A phenylalanine on the target's N-terminal helix sits in the middle of this site, where that helix meets a β-sheet with a largely hydrophobic face. The target is a PAS domain S-box protein from Flavobacteriaceae bacterium HL-DH10, and the binder is a helical minibinder of 63 residues. Every structure and binding outcome here is a computed prediction, and none has been measured.

Target sequence: MFQQDQEIFNILLETVSEGVIIADSHQRIMETNTSAETIFGYTKKEFLNKKLNYLTPSNYHTSHSLYLKKLIQIGKRRKLGKALDIFALKKNGTIFPIEVELNPFTIHNKTYVMVVFKDVSEKKRLKKT

Starting binder: DKVTRSDLRELANLIRSGAPPEKIRDAAQKLEEKAERSGSSRYADRFVYFVIKFVFFFLRARQ

Predicted complex (target, then binder):
Amino acid sequence: MFQQDQEIFNILLETVSEGVIIADSHQRIMETNTSAETIFGYTKKEFLNKKLNYLTPSNYHTSHSLYLKKLIQIGKRRKLGKALDIFALKKNGTIFPIEVELNPFTIHNKTYVMVVFKDVSEKKRLKKT
Amino acid sequence: DKVTRSDLRELANLIRSGAPPEKIRDAAQKLEEKAERSGSSRYADRFVYFVIKFVFFFLRARQ
């Protein structure tokens, strides 16, 4: 893996505040941007040893995996977390609300999903007050 | 023949400068075609595709 691969990804993605994670059809994390690393508290290297379901509370793992498999088969993007609360899990154990868009795509007959998300803790806190 | 770091940086600069969406889309399309002509499935080329797919998503998300 070339060092500049991460730099190129971050150069392009430095203009967005959203976290970006790319995973394969088995939920293995292939790439992340700097914002994703900051939001979850993992380094890029730590992310690459994990699957997406590790980033969700354990009680959602089965339904999350089934949903992701169906999403990949259908091949259509989905937006989650606006109407129904969706939660993620930080390295330090903090559970927080997210808004997420799941974007499946293919490269040379292999399927991946681009996960674009933002931490909406502040947004939800302001709405309660 | 191969998509370079400079190619991807130029694409990022179009986005940062607020170039028209059509110009960004055309640039991304040209890089995708360049990557396809190389025929390589090496990890570095897969990463180039990840970046290109993100640009197409970025353009849709900003609609």

That phenylalanine is the target's Phe9. The binder lays its third helix across the helix and sheet, while its first helix meets the target's Gln4 to Thr15. Mutations are always in the binder, and each design is made from the best design so far.

## Design 1

Alanine 44 to glycine and phenylalanine 54 to isoleucine alter the third helix. Ala44 grazes target Asp5, while Phe54 lies among target Leu12, Leu13, Val16, Val20 and Met114. No effect on affinity is expected, and the starting design stays. The variant cannot be placed reliably, so the tie says little about either position.

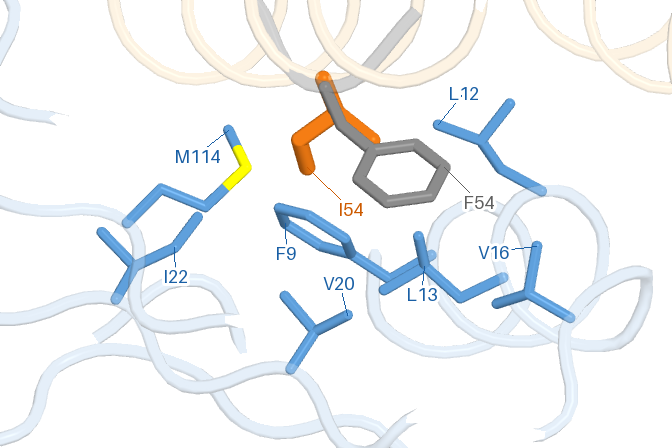
Phenylalanine 54 to isoleucine near target Leu12, Leu13 and Met114, with the old side chain gray, the new one orange and target residues blue. Throughout, dashed lines are the polar contacts of just the one model drawn; the text goes by what most predictions agree on, which may be fewer bonds.

## Design 2

Consider arginine 5 to tyrosine, alanine 12 to glutamine, serine 41 to histidine and tyrosine 49 to lysine. Arg5 touches target Gln4 and Ile8, Ala12 meets target Ile11 and Leu12, and Ser41 and Tyr49 lie by target His108, with Tyr49 also on Ile107. The set is predicted to worsen binding. No dependable pose emerges to explain why.

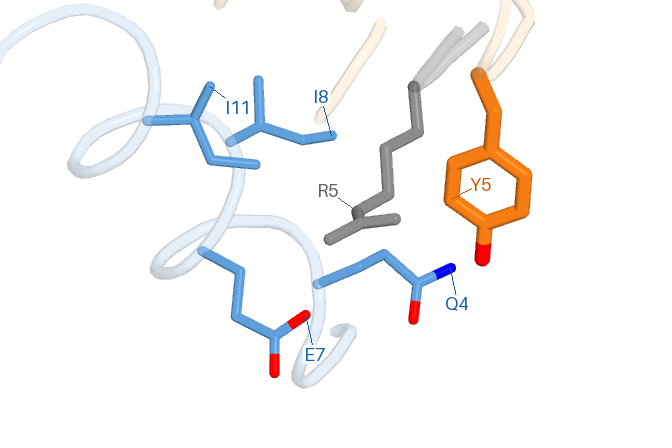
Arginine 5 to tyrosine, overlaid on the earlier pose, near target Gln4 and Ile8.

## Design 3

Here we have arginine 9 to glutamine, glutamine 29 to aspartate, phenylalanine 47 to tyrosine and phenylalanine 57 to tryptophan. Arg9 skims target Ile11, and Gln29 has no lasting contact. Phe47 rests on target Asp5, Phe9 and Glu31, and Phe57 on target Glu101, Asn103, Met114 and Val116. In the prediction this binder binds far better, and all four mutations are carried forward.

Tyr47 keeps the ring contacts and adds hydrogen bonds to target Gln6 and Glu31. Trp57 covers target Val16, Met114 and Val116 and hydrogen-bonds to Glu101. Both rings sit where hydrophobic surface meets polar residues, so an aromatic with a donor plausibly suits each, though neither is tested alone.

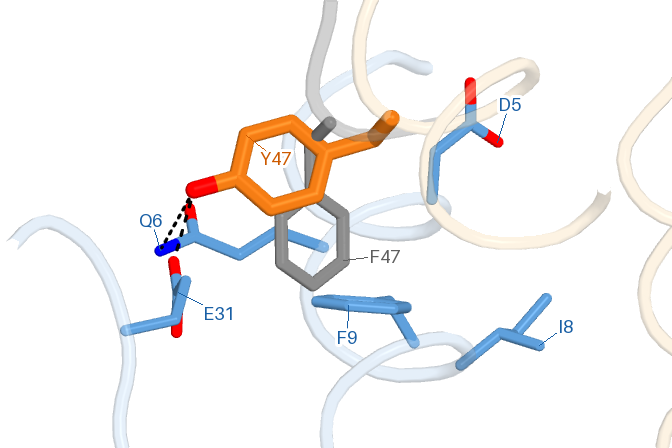
Phenylalanine 47 to tyrosine, with target Gln6, Phe9 and Glu31.

## Design 4

Ala12 touches target Leu12, and the binder's Arg60 lies against the like-charged target Arg77. When alanine 12 to histidine and arginine 60 to lysine are introduced, the modelled complex is about as tight, so neither is kept. His12 reaches target Ile11, but the binder's Ile15 and Arg16 lose contacts with that helix, perhaps cancelling the gain. Lys60 preserves the charge clash.

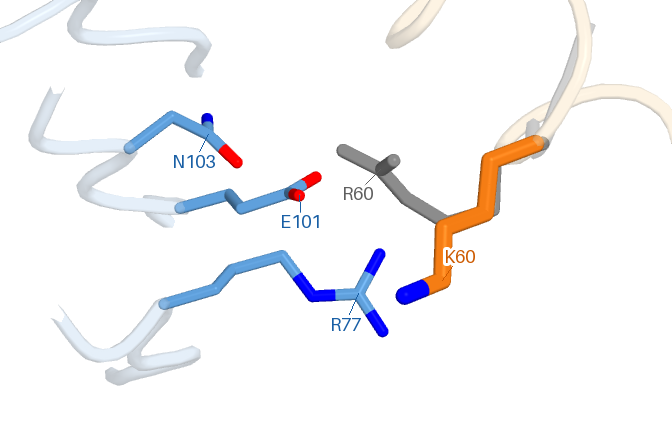
Arginine 60 to lysine, with target Arg77, Glu101 and Asn103.

## Design 5

Arginine 5 to glutamate changes a residue touching target Gln4, and tyrosine 43 to tryptophan changes one that now has no stable contact. On predicted binding, the best design so far holds a large advantage. Glu5 adds target Ile8 and Trp43 finds target Phe2, but the binder's Leu8 leaves target Asp5 and Phe54 leaves target Phe9. A new carboxylate near target Asp5 may be unwelcome, though the contacts hardly explain so large a loss.

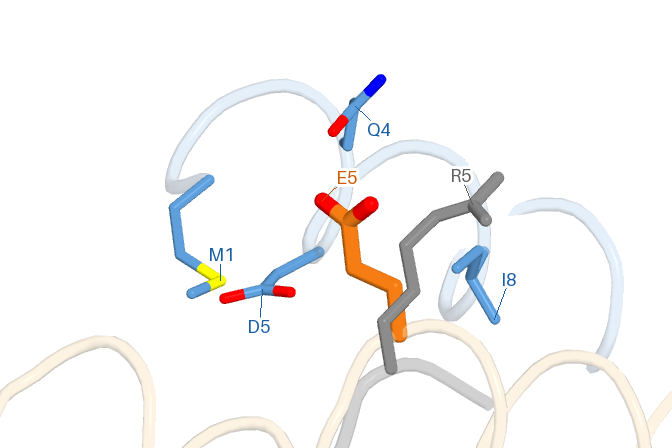
Arginine 5 to glutamate, with target Gln4, Asp5 and Ile8.

## Design 6

Arginine 5 to methionine, beside target Gln4, comes with tyrosine 47 to arginine, which replaces the ring bonded to target Gln6 and Glu31. This variant is predicted to perform worse than the best design so far. Met5 adds target Ile8. Arg47 forms a salt bridge with target Asp5 and still reaches Gln6 and Phe9, but gives up Glu31. The salt bridge may be a poor trade for the ring and that bond.

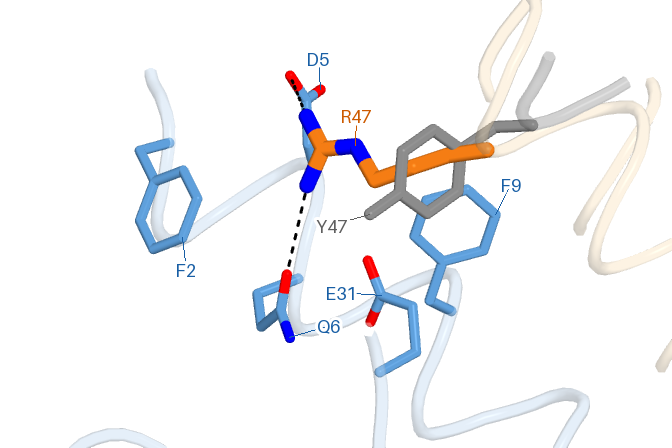
Tyrosine 47 to arginine, with target Asp5, Gln6, Phe9 and Glu31.

## Design 7

This design carries leucine 8 to phenylalanine, alanine 12 to serine, arginine 16 to glutamine and phenylalanine 54 to methionine. Leu8, Ala12 and Arg16 line the target's helix from Asp5 to Leu12, and Phe54 nestles against target Phe9, Leu12, Leu13 and Met114. The expected effect on affinity is strongly detrimental. There is no trustworthy pose, but reshaping both sides of the grip on that helix could be responsible.

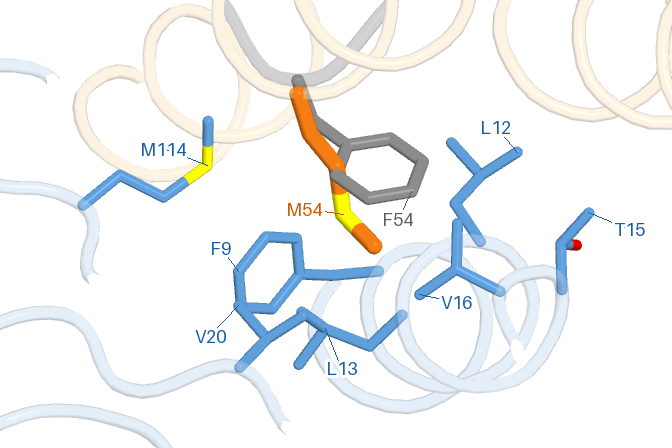
Phenylalanine 54 to methionine, with target Phe9, Leu12, Leu13 and Met114.

## Design 8

Take leucine 8 to alanine, against target Asp5 and Ile8, with phenylalanine 54 to tyrosine, in the hydrophobic patch around target Leu13. The pair is predicted to worsen binding greatly, and the binder's position is uncertain. Alanine probably leaves a gap, while tyrosine would bring a hydroxyl into greasy surroundings.

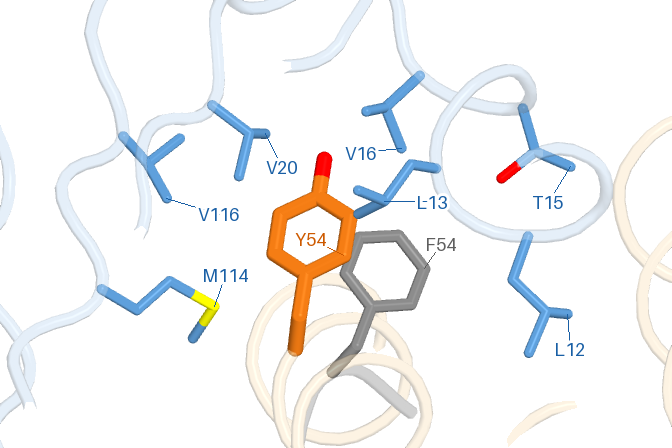
Phenylalanine 54 to tyrosine, with target Leu12, Leu13, Val16 and Met114.

## Design 9

The mutations are tyrosine 47 to phenylalanine, phenylalanine 58 to histidine, arginine 60 to lysine and arginine 62 to glutamate. Tyr47 bonds to target Gln6 and Glu31, Phe58 covers target Val16, Arg60 meets target Arg77, and Arg62 brushes target Val16 and Glu18. They make the binder bind far worse in the model, with no settled pose. Losing the hydroxyl, making position 58 polar and putting an acid near target Glu18 could each contribute.

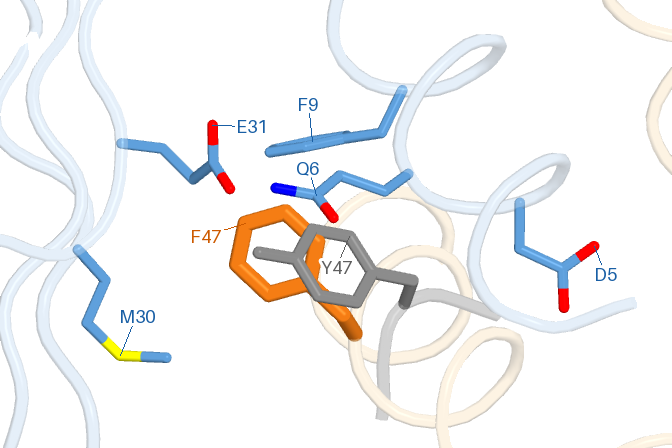
Tyrosine 47 to phenylalanine, overlaid on the earlier pose, with target Gln6, Phe9 and Glu31.

## Design 10

Val3 makes no persistent contact, and Ser41 only grazes target His108. With valine 3 to phenylalanine and serine 41 to lysine, the computed complex is no different in strength, and neither is kept. Neither new side chain engages the target any further, as one might expect of peripheral loop positions.

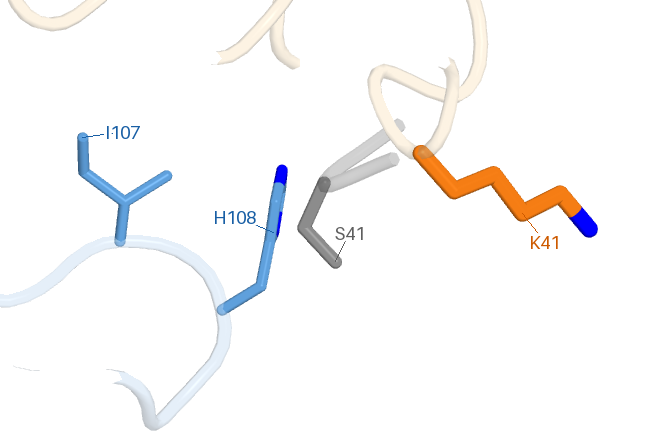
Serine 41 to lysine, near target Ile107 and His108.

## Design 11

Tyrosine 47 to asparagine removes the ring from target Phe9, and arginine 60 to aspartate reverses the charge facing target Arg77. The predicted advantage goes to the best design so far. Asp60 does form a salt bridge with target Arg77, and Asn47 hydrogen-bonds to target Glu31 and the backbone of Asp5. But Asn47 misses target Phe9 and Gln6, suggesting that these new polar contacts cannot replace the tyrosine.

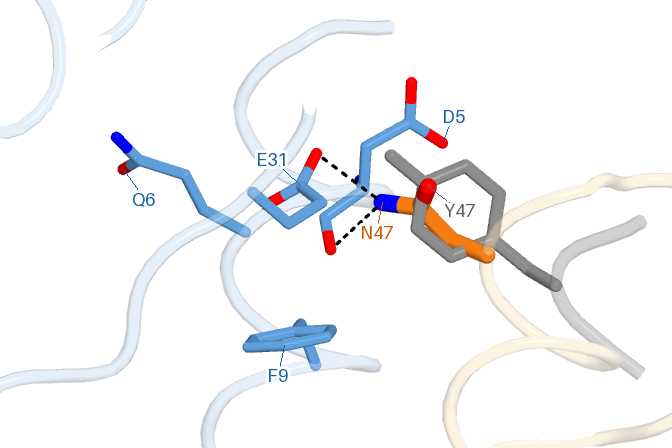
Tyrosine 47 to asparagine, with target Asp5, Gln6, Phe9 and Glu31.

## Design 12

Next come glutamine 9 to tyrosine, isoleucine 15 to threonine, phenylalanine 50 to tryptophan and phenylalanine 58 to valine. Gln9 skims target Ile8, Ile15 meets target Leu12 and Thr15, and Phe58 covers target Val16. Phe50 fills a pocket of target Phe9, Ile22, Met30, Phe105, Ile107 and Tyr112. The variant is predicted to perform far worse and has no reliable placement. Tryptophan may overfill that pocket, while threonine and valine offer less hydrophobic surface.

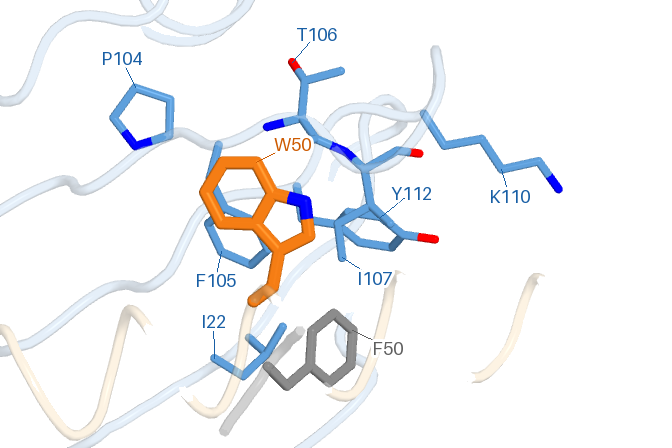
Phenylalanine 50 to tryptophan, overlaid on the earlier pose, with target Ile22, Phe105, Ile107 and Tyr112.

## Design 13

Tyrosine 47 to glycine, phenylalanine 50 to tyrosine, valine 51 to isoleucine and lysine 53 to alanine all fall on the third helix. Tyr47, Phe50 and Val51 surround target Phe9, and Lys53 leans on target Phe105. The expected effect on affinity is detrimental. Gly47 loses all of the tyrosine's contacts, probably the main cost. Tyr50 trades target Tyr112 for Glu31, while Ile51 and Ala53 keep their predecessors' partners.

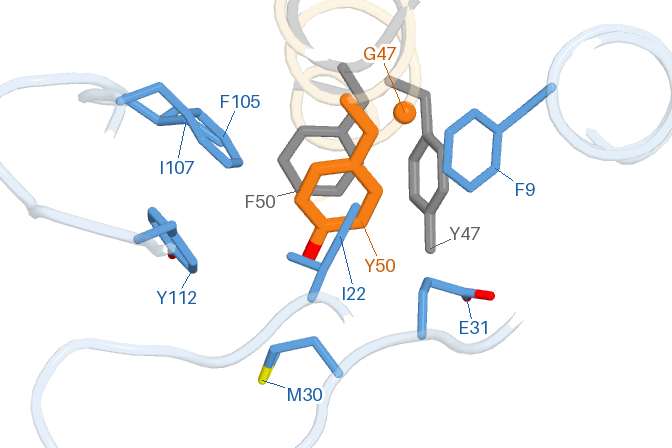
Phenylalanine 50 to tyrosine and tyrosine 47 to glycine, with target Phe9, Glu31 and Tyr112.

## Design 14

Now consider serine 40 to glutamate with valine 51 to isoleucine. Ser40 brushes target His108, and Val51 sits on target Phe9 and Leu12. The pair is predicted to improve binding, and both are carried forward. Glu40 makes a backbone hydrogen bond with target His108, and Ile51 extends to target Ile8. The extra carbon plausibly fills spare room, and any such benefit may have been masked in design 13, but the credit stays shared.

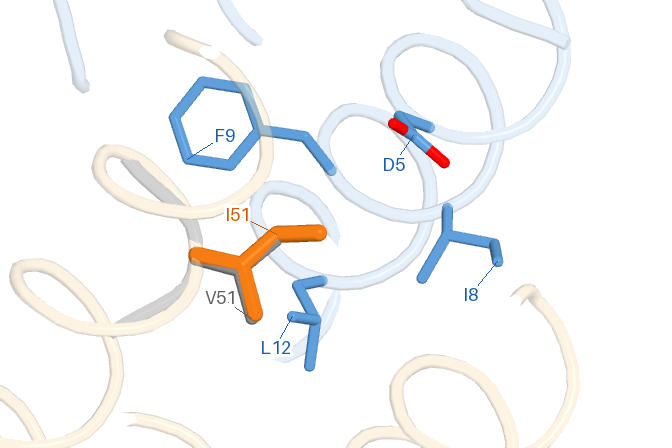
Valine 51 to isoleucine, with target Ile8, Phe9 and Leu12.

## Design 15

This set is isoleucine 15 to phenylalanine, alanine 44 to valine, tyrosine 47 to histidine and phenylalanine 54 to tyrosine. Ile15 touches target Leu12 and Thr15, Ala44 touches target Phe2, and Tyr47 and Phe54 flank target Phe9. The resulting binder is expected to bind far worse.

Phe15 keeps the same partners, but Val44 loses target Phe2, and His47 holds target Glu31 without Gln6. Tyr54 hydrogen-bonds to target Thr15 and the backbone of Leu12, yet leaves Phe9. As in design 8, a hydroxyl here may disturb the hydrophobic fit.

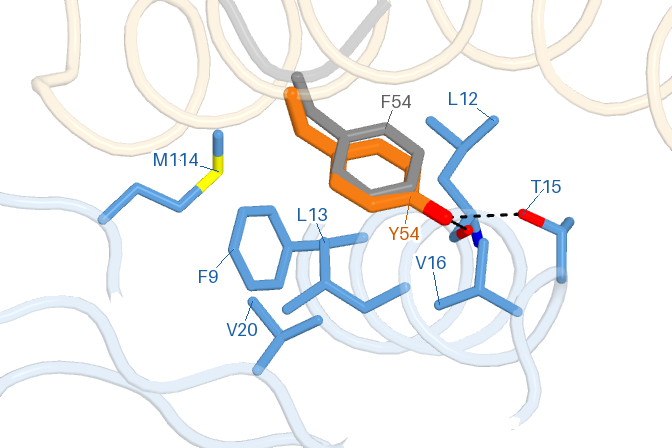
Phenylalanine 54 to tyrosine, with target Phe9, Leu12, Leu13 and Thr15.

## Design 16

Tyr49 rests on target Ile107 and His108, and Ile51 on target Ile8, Phe9 and Leu12. When tyrosine 49 to methionine and isoleucine 51 to phenylalanine are introduced, the modelled complex is much weaker. Met49 loses target His108, Phe51 loses target Ile8, and the bond from the binder's Glu40 disappears. A ring at 51 may be too bulky to let the helices seat together.

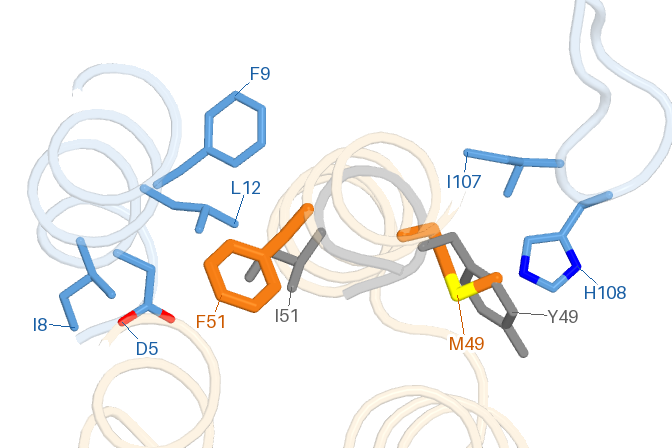
Isoleucine 51 to phenylalanine and tyrosine 49 to methionine, with target Ile8, Phe9, Leu12, Ile107 and His108.

## Design 17

Arginine 5 to leucine, beside target Gln4, is paired with tyrosine 49 to lysine, over target Ile107 and His108. Predicted binding ties with the best design so far, which stays. Leu5 adds target Ile8, and Lys49 keeps only Ile107. Since position 49 can apparently give up target His108, Phe51 becomes the likelier culprit in design 16.

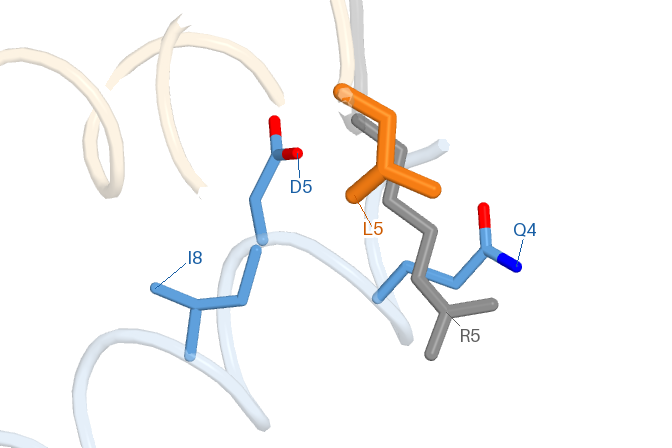
Arginine 5 to leucine, with target Gln4, Asp5 and Ile8.

## Design 18

Arginine 42 to glutamate and aspartate 45 to leucine change two residues near the start of the third helix, neither in regular contact with the target. The variant is predicted to perform better, and both mutations are kept. Glu42 settles against target Ile107, His108 and Lys110 and hydrogen-bonds to Tyr112, as the binder's Arg46 now does too. Leu45 only skims target His108. An acid probably suits the neighbourhood of target Lys110 better than arginine, though the mutations are not separated.

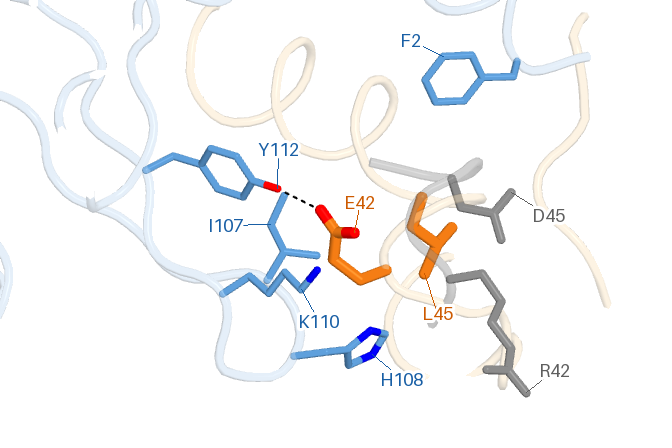
Arginine 42 to glutamate and aspartate 45 to leucine, with target His108, Lys110 and Tyr112.

## Design 19

Leucine 8 to glutamate alters the contact with target Asp5 and Ile8, and lysine 53 to isoleucine alters that with target Phe105. The expected effect on affinity is severely detrimental, and no pose can be trusted. Glutamate would replace hydrophobic packing with a charge beside target Asp5, a plausible cause, although Ile53 may contribute.

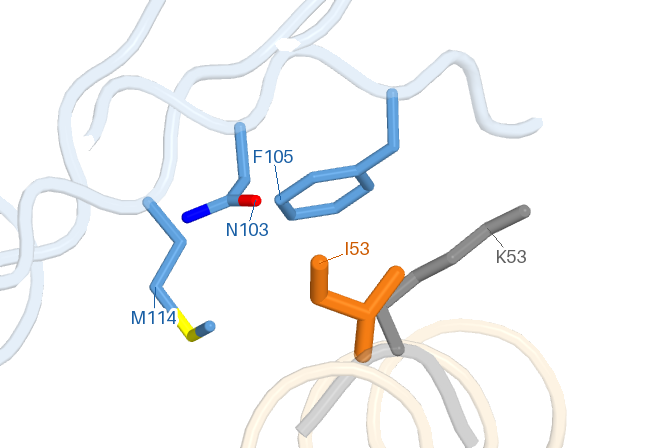
Lysine 53 to isoleucine, with target Asn103, Phe105 and Met114.

## What the target wants

The overall best is design 18, predicted to bind far better than the start, with a confidently modelled interface. It carries Gln9, Asp29, Glu40, Glu42, Leu45, Tyr47, Ile51 and Trp57.

Final binder: DKVTRSDLQELANLIRSGAPPEKIRDAADKLEEKAERSGESEYALRYVYFIIKFVFWFLRARQ

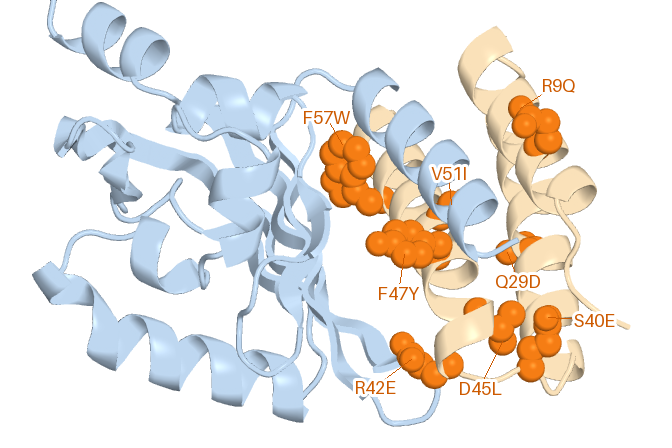
The final complex, with the target pale blue, the binder pale orange and side chains that differ from the start as orange spheres.

The predictions favor a hydrophobic core on the binder's third helix: Phe50 in the pocket between target Phe9 and the sheet, Phe54 against target Leu12, Leu13 and Met114, and a medium aliphatic such as Ile51 on the target's helix. Phe58 covers target Val16, and Leu8 holds target Ile8 from the first helix.

At the rim, they favor aromatics that can also hydrogen-bond: Tyr47 toward target Gln6 and Glu31, and Trp57 over target Met114 and Val116 near Glu101. An acid at 42 appears to suit target Lys110 and Tyr112. Positions 3, 41 and 49 look more forgiving.

The predictions disfavor replacing Leu8 or Tyr47, adding hydroxyls at 50 or 54, enlarging 50 or 51 to bulky new rings, and placing acids near target Asp5. Each of these lessons comes from combined mutations, so it remains an inference, but in these models new polar contacts repeatedly fail to make up for lost packing around target Phe9.